# Shaping a nanobody against a pyridoxamine 5'-phosphate oxidase family protein

The starting design is a nanobody whose three binding loops all meet the target, a pyridoxamine 5'-phosphate oxidase family protein from Methanonatronarchaeia.

Target sequence: MARLTDELMEFMENNPAELATADKDGVPHVAPKGSVVVVDEDTIAYAEMYPEGRSAQNVRETGKAAVSIVDYPNQKAYMIRGDAELKDEGDSYKKIVEVIEQLPVDLPTPKYAGIIRIKEVINHSVGPEAGEKI

Starting nanobody: EVQLVESGGGLVQAGGSLRLSCAASGFKRIIFLTTWYRQAPGKEREWVAAIFYDGAIYYADSVKGRFTISRDNSKNTVYLQMNSLKPEDTAVYYCNVYVLGVSGSISNYWGQGTQVTVSS

Co-folded model of the target and the binder:
Amino acid sequence: MARLTDELMEFMENNPAELATADKDGVPHVAPKGSVVVVDEDTIAYAEMYPEGRSAQNVRETGKAAVSIVDYPNQKAYMIRGDAELKDEGDSYKKIVEVIEQLPVDLPTPKYAGIIRIKEVINHSVGPEAGEKI
Amino acid sequence: EVQLVESGGGLVQAGGSLRLSCAASGFKRIIFLTTWYRQAPGKEREWVAAIFYDGAIYYADSVKGRFTISRDNSKNTVYLQMNSLKPEDTAVYYCNVYVLGVSGSISNYWGQGTQVTVSS
């Protein structure tokens, strides 16, 4: 089972993430995610604010997602892929809600957390490590 | 270096309009939430409007139907269109952004503010 390393967690902390999903016909969708958090070494989560949106529908249909994290100036990148689901309960959902509730504005809680159980991590950086699995 | 630069404030007669801008630069992660706050003389700073990175928008009841928040990602700029202005909208307006870390931590950044004055 693929695991997040401390180095990868630090990389994720400092760089933007894009969420990739696809429907049952393989039509892809990519959206930026500003809410990716690490739940533990084999699980990441994000706030799903649009339960009727394309990413949410795709996760319901196919149960798959990937996240790309890129540091363009340093030409480093990683892909994290796995099984995905939307949950409105459980520890990963509670972590997302706890993070959002730290915001000082009176905003609604997210309907769901998107939860990705990691199956594969690939180095997409420019250089000799390109394509290496972690 | 992270910067937030507000602009667009000024003096306007009641019933008039202004558009505020908040230009962001130097951020490495996606800005999770951009908000506009305002502070009138002798009052607490209050929340006015918010836009999440995914486009979800929320307004305080006092400005609903009169103010519109929007974003231009190509310029990394958030706008506040203020219509049907009233003297009680007179305040310093602040841009404020939140960035979430993967550990669940929150970083918060403020602009310097721009004065809006609505005369009767």

Numbering is sequential along each chain, not by an antibody scheme. CDR1 lies along the target's Pro32–Ser35 loop, CDR2 reaches target Met49 and Tyr50, and CDR3 runs between the target's Val38 strand and Val99 helix. All structures and outcomes here are computed predictions, and real binding may differ.

Each trial makes replacements in the binder and is compared with the running best.

## The central loop and its neighbours

Problem: Binder Phe32 touches target Gly34, Ser35, Ile100 and Leu103. What does F32L do?

Solution: Predicted affinity increases, and the variant becomes the running best. Leu32 keeps target Gly34 and Leu103, while binder Leu33 gains target Pro104 and Val105. The smaller side chain may let the loop settle better.

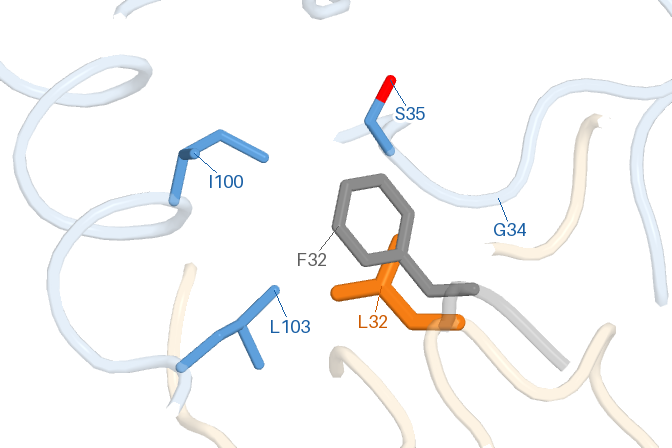
F32L beside target Gly34, Ser35, Ile100 and Leu103, with the old side chain gray, the new one orange and target residues blue. The close-ups each come from a single predicted structure, whose polar contacts are dashed; some don't hold up in repeat predictions, and the text doesn't count them.

Problem: Binder Tyr53 rests against target Lys33 and Gly34. How does Y53L fare?

Solution: The modelled interface deteriorates sharply, and the replacement is dropped. No reliable placement emerges; a flat ring may cover this loop better than a branched chain.

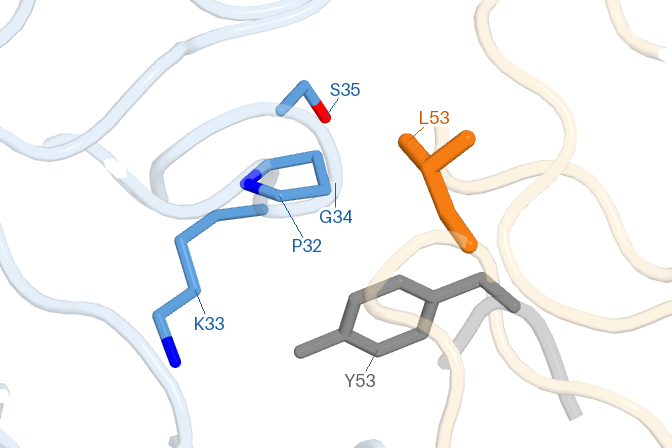
Y53L near target Pro32, Lys33, Gly34 and Ser35.

Problem: Binder Ser103 has a backbone hydrogen bond with target Lys95. What follows from S103A?

Solution: Predicted affinity falls steeply, so serine stays. The variant has no dependable binding position. Alanine could make the same backbone bond, so that contact does not explain the loss.

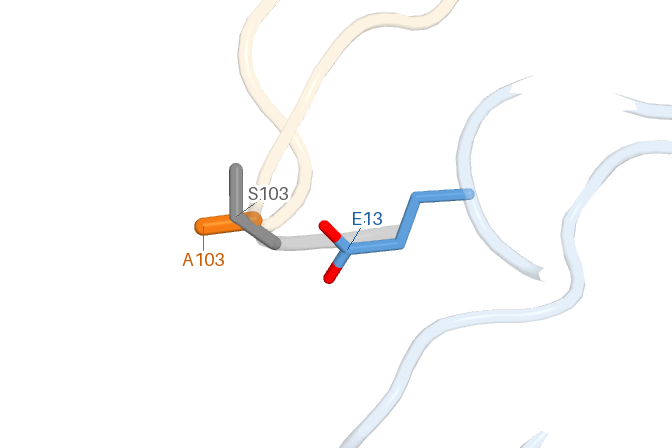
S103A with target Glu13.

Problem: Binder Phe52 contacts target Ile100 and Leu107, Tyr98 meets target Leu103 and Pro104, and Gly101 grazes target Glu13, Val36 and Val37. What about F52V+Y98E+G101N?

Solution: This variant is predicted to bind far more weakly and is discarded. Asn101 touches target Glu13, but Val52 loses target Ile100 and Glu98 loses target Pro104. Thinner hydrophobic cover, or a charge beside it, could be responsible.

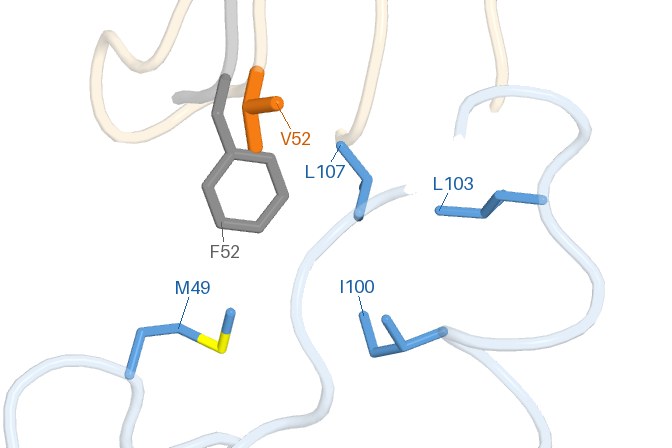
F52V among target Met49, Ile100, Leu103 and Leu107.

## CDR3 and the Tyr50 edge

Problem: Binder Leu100 sits against target Ser35, Val37 and Val99. Where does L100A lead?

Solution: The modelled interface improves, giving a new running best. Ala100 only brushes the target, but binder Phe52 gains target Leu103, Tyr58 gains target Val105, and Gly104 makes a backbone hydrogen bond with target Gln102. Leucine may have been propping the surfaces apart.

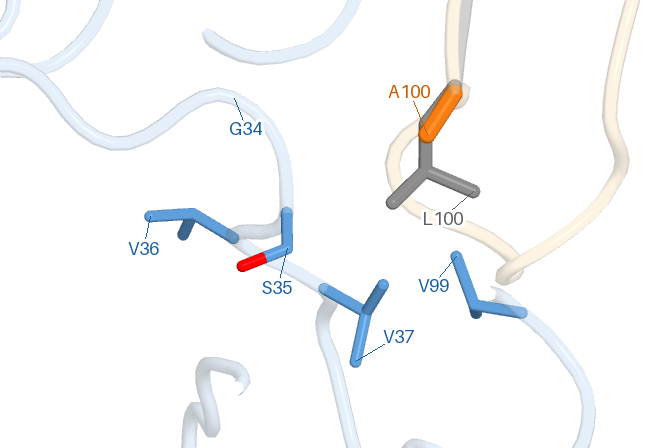
L100A near target Gly34, Ser35, Val36, Val37 and Val99.

Problem: Binder Ile30 covers target Pro16 and Pro32–Gly34, Asp54 hydrogen-bonds to target Tyr50, and Ile106 touches target Gln102 and Leu103. What is the effect of I30H+D54E+I106V?

Solution: Predicted affinity is about level, and the running best stands. His30 hydrogen-bonds to target Glu18 and the Ala17 backbone, Glu54 reaches target Lys33, and Val106 trades target Leu103 for Val99. Lost contacts with target Val105 may offset these additions.

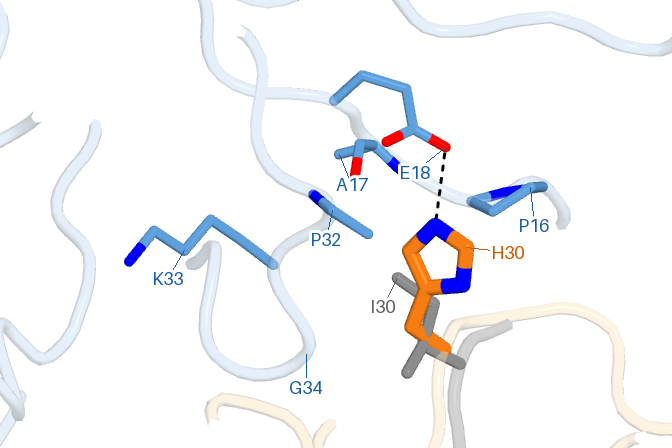
I30H with target Pro16, Ala17, Glu18, Pro32, Lys33 and Gly34.

Problem: Binder Ala56 just grazes target Tyr50, while Asp54 and Ile106 sit as before. How does D54E+A56V+I106V compare?

Solution: Predicted affinity rises, and all three replacements carry forward. The longer Glu54 forms a salt bridge with target Lys33, and Val106 again meets target Val99. Val56 lies against target Met49 and Tyr50, with a backbone hydrogen bond to the latter. Comparison with the previous trial suggests that Val56 helps, that Ile30 suits better than histidine, or both.

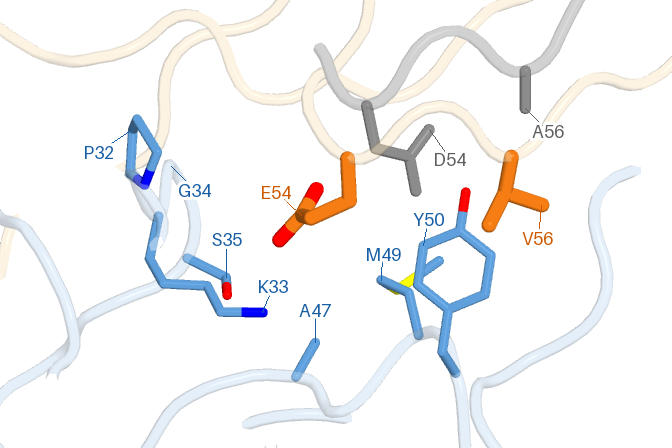
D54E+A56V beside target Lys33, Met49 and Tyr50.

## Around the rim

Problem: Binder Arg29 hydrogen-bonds to the backbone of target Met12 and Val36, Tyr98 touches target Leu103 and Pro104, and Gly104 bonds through its backbone to target Gln102. What happens with R29S+Y98F+G104R?

Solution: Predicted affinity decreases greatly, and the set is rejected. The complex cannot be modelled with confidence. Serine probably lacks arginine's reach, and Arg104 may crowd the helix, but the effects cannot be separated.

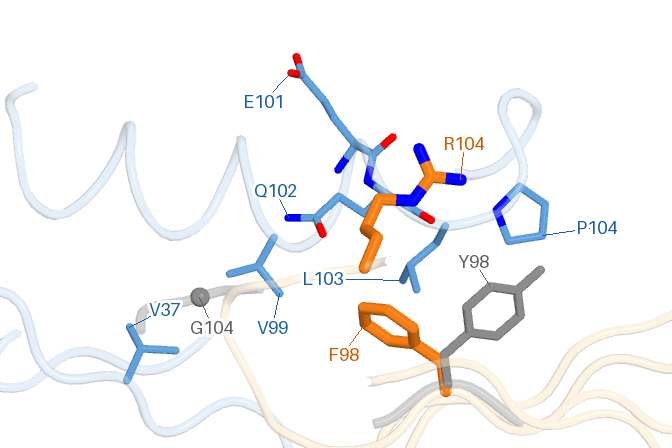
G104R+Y98F laid onto the earlier design's pose, near target Val99, Gln102, Leu103 and Pro104.

Problem: Besides binder Arg29 and its backbone partners, consider Leu32, touching target Gly34, Ser35 and Leu103, and Val106, touching target Val99 and Gln102. What comes of R29L+L32G+V106Y?

Solution: The modelled interface deteriorates badly, and none is kept. The binder's position is uncertain. Lost arginine hydrogen bonds, a gap at position 32 and bulk at 106 are all plausible causes.

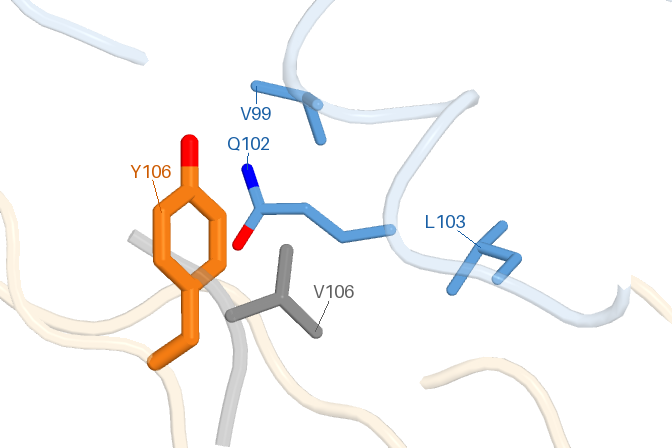
V106Y laid onto the earlier design's pose, beside target Val99, Gln102 and Leu103.

Problem: Binder Val56 contacts target Met49 and Tyr50, with a backbone hydrogen bond to Tyr50. What does V56P change?

Solution: Predicted affinity hardly moves, and valine remains. Proline, which has no amide hydrogen, loses the bond but keeps both neighbours. Compact nonpolar contact seems to matter more here than the bond.

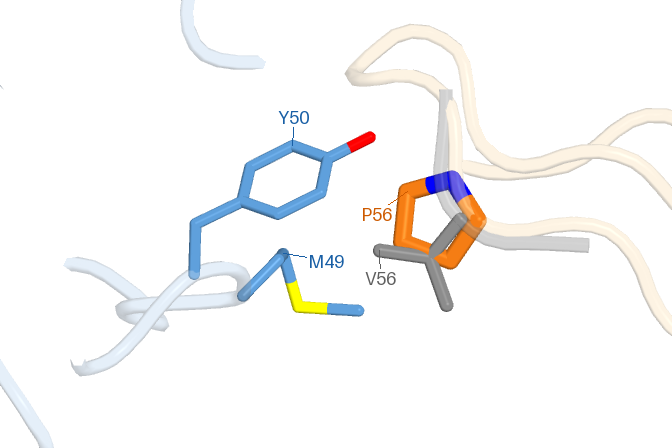
V56P against target Met49 and Tyr50.

Problem: Binder Ile31 has no lasting target contact, Val56 meets target Met49 and Tyr50, and Ala100 brushes target Gly34 and Val99. How does I31Y+V56Y+A100M turn out?

Solution: It is predicted to bind much more weakly and is set aside. Tyr31 finds no partner, and Tyr56 loses the backbone bond. Met100 reaches target Ser35–Val37 and Val99, while binder Arg29 and Ile30 lose contacts. Bulk at 100 may displace CDR1, though this trial does not isolate it.

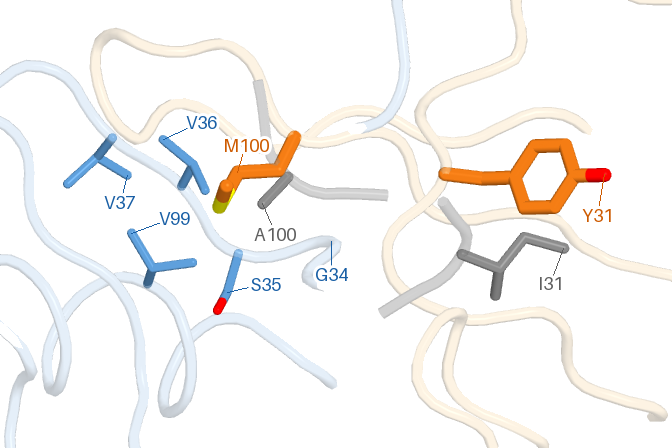
A100M+I31Y with target Gly34, Ser35, Val36, Val37 and Val99.

Problem: Binder Ala100 makes only light contact with target Gly34 and Val99. What about A100G?

Solution: Predicted affinity falls a long way, so alanine stays. Gly100 merely skims target Glu13. Binder Arg29 gains a salt bridge with that glutamate but loses its bonds to the target backbone. Alanine may steady the loop, where glycine is too flexible and leucine too large.

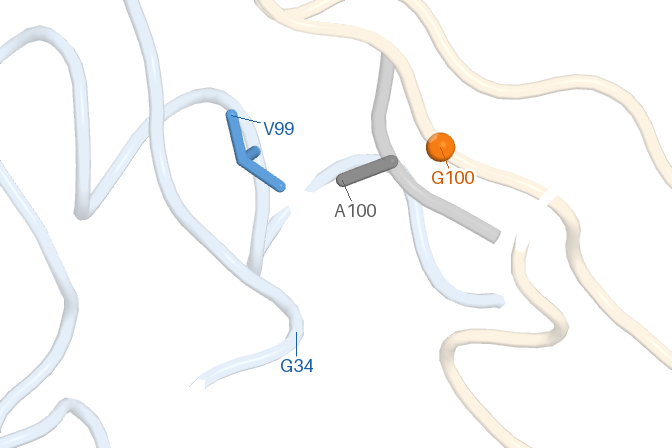
A100G near target Gly34 and Val99.

Problem: Binder Lys28 touches target Asn14, Gly55 grazes target Tyr50, and Tyr58 lies on target Leu107 and Pro108. What results from K28Q+G55D+Y58R?

Solution: Predicted affinity decreases, and the running best is unchanged. Gln28 and Asp55 keep similar contacts. Arg58 swaps the ring's nonpolar contacts for a hydrogen bond to the backbone of target Asp106, and binder Val56 loses target Met49. That exchange may be a poor one on a hydrophobic surface.

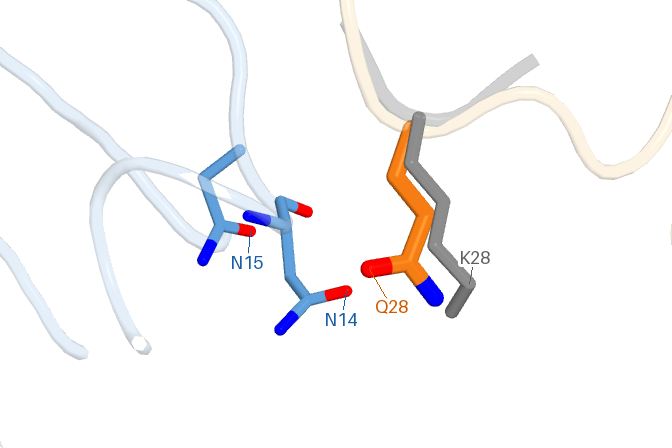
K28Q beside target Asn14 and Asn15.

## The Pro104 loop and the CDR3 tip

Problem: Binder Tyr98 touches target Leu103 and Pro104, Ser105 brushes target Gln102, and Asn108 has no steady partner. What does Y98N+S105R+N108S do?

Solution: The variant is predicted to bind more tightly and becomes the running best. Asn98 keeps tyrosine's partners, while Arg105 and Ser108 make only glancing contact. Binder Tyr37, in the framework, gains a hydrogen bond to the backbone of target Pro104. A smaller residue at 98 may allow this approach, but the credit belongs to the set.

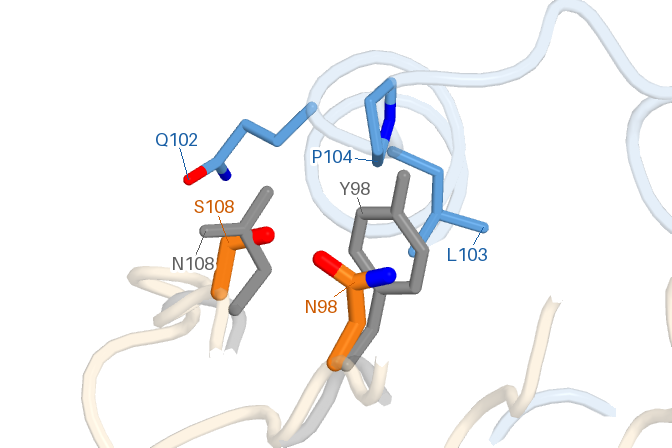
Y98N+N108S near target Gln102, Leu103 and Pro104.

Problem: Binder Thr35 lightly touches target Val105. How does T35K fare?

Solution: Predicted affinity falls sharply, and threonine is retained. Lys35 contacts target Pro104 and Val105, while binder Asn98 loses that proline. A long, charged side chain probably fits poorly against this nonpolar loop.

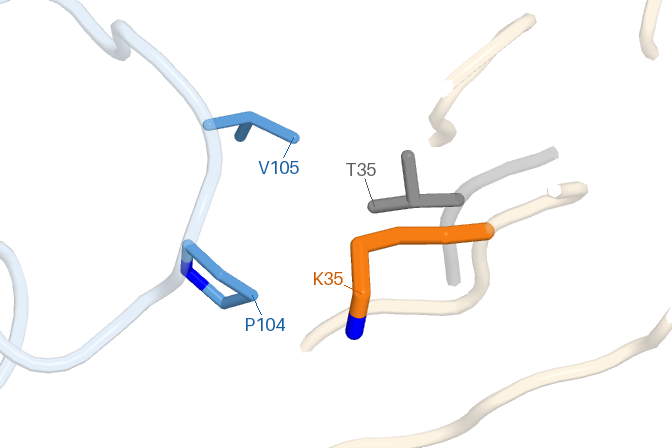
T35K beside target Pro104 and Val105.

Problem: Binder Leu33 sits against target Leu103 and Leu107. What follows from L33Y?

Solution: The modelled interface deteriorates severely, so leucine stays. No trustworthy arrangement is found. Tyrosine may be too large and polar for the space beside these leucines.

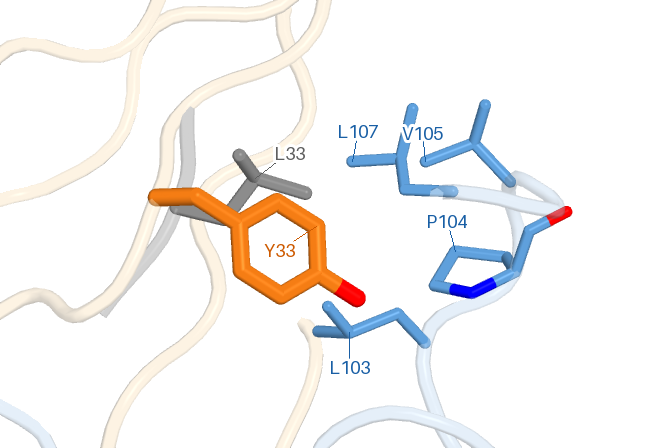
L33Y laid onto the earlier design's pose, among target Leu103, Pro104, Val105 and Leu107.

Problem: Binder Lys28 touches target Asn14, and Ser108 skims target Pro104. Binder Val102 meets target Met12 and Glu13 and pairs backbones with target Val38. What is the effect of K28M+V102W+S108W?

Solution: Predicted affinity decreases steeply, and the set is discarded. The binder cannot be placed reliably. Tryptophan at 102 could disrupt the backbone pairing, though the other replacements may contribute.

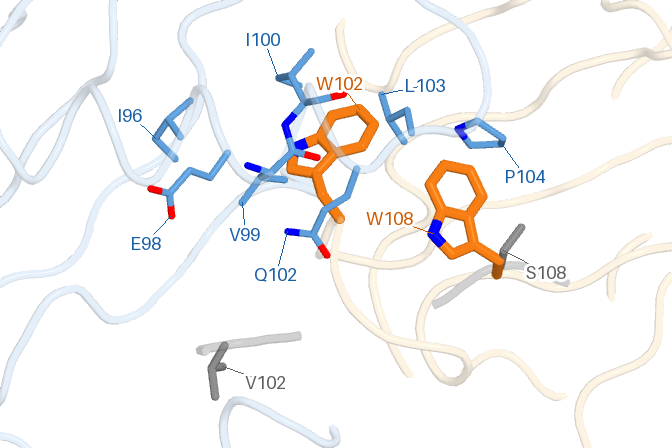
V102W+S108W laid onto the earlier design's pose, near target Val99, Gln102, Leu103 and Pro104.

## The whole interface

The best design overall carries F32L+D54E+A56V+Y98N+L100A+S105R+I106V+N108S. It is predicted to bind far more tightly than the start, with a confidently modelled interface.

Final sequence: EVQLVESGGGLVQAGGSLRLSCAASGFKRIILLTTWYRQAPGKEREWVAAIFYEGVIYYADSVKGRFTISRDNSKNTVYLQMNSLKPEDTAVYYCNVNVAGVSGRVSSYWGQGTQVTVSS

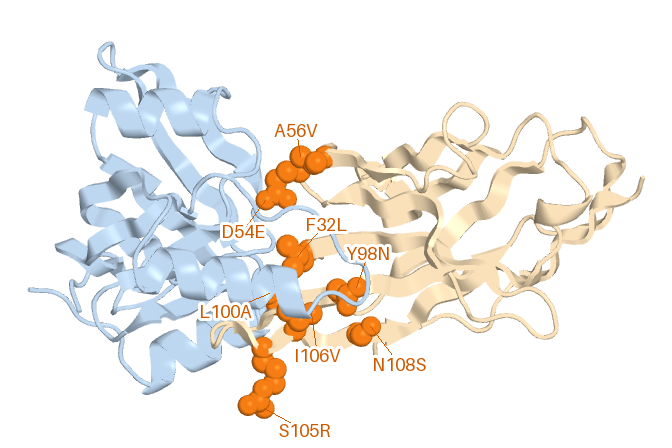
The final complex, with the target pale blue, the binder pale orange and side chains that differ from the start as orange spheres.

The predictions favor nonpolar cover for the target's Leu103–Pro108 stretch, supplied by binder Leu33, Trp47, Phe52 and Tyr58, with Tyr37 hydrogen-bonding to its backbone. Along the target's Pro32–Ser35 loop, they favor leucine over phenylalanine at binder position 32 and an aromatic ring at 53.

In CDR3, they favor alanine at 100 and serine at 103, with Val102 pairing against the target strand. Less direct evidence, from combined replacements, supports binder Arg29 reaching the target backbone, Glu54 facing target Lys33, a compact residue at 56 beside target Tyr50, Asn98 and Val106.

They disfavor lysine at binder position 35, tyrosine at 33, and either leucine or glycine at 100. On this target, a side chain that touches more does not necessarily improve the modelled fit.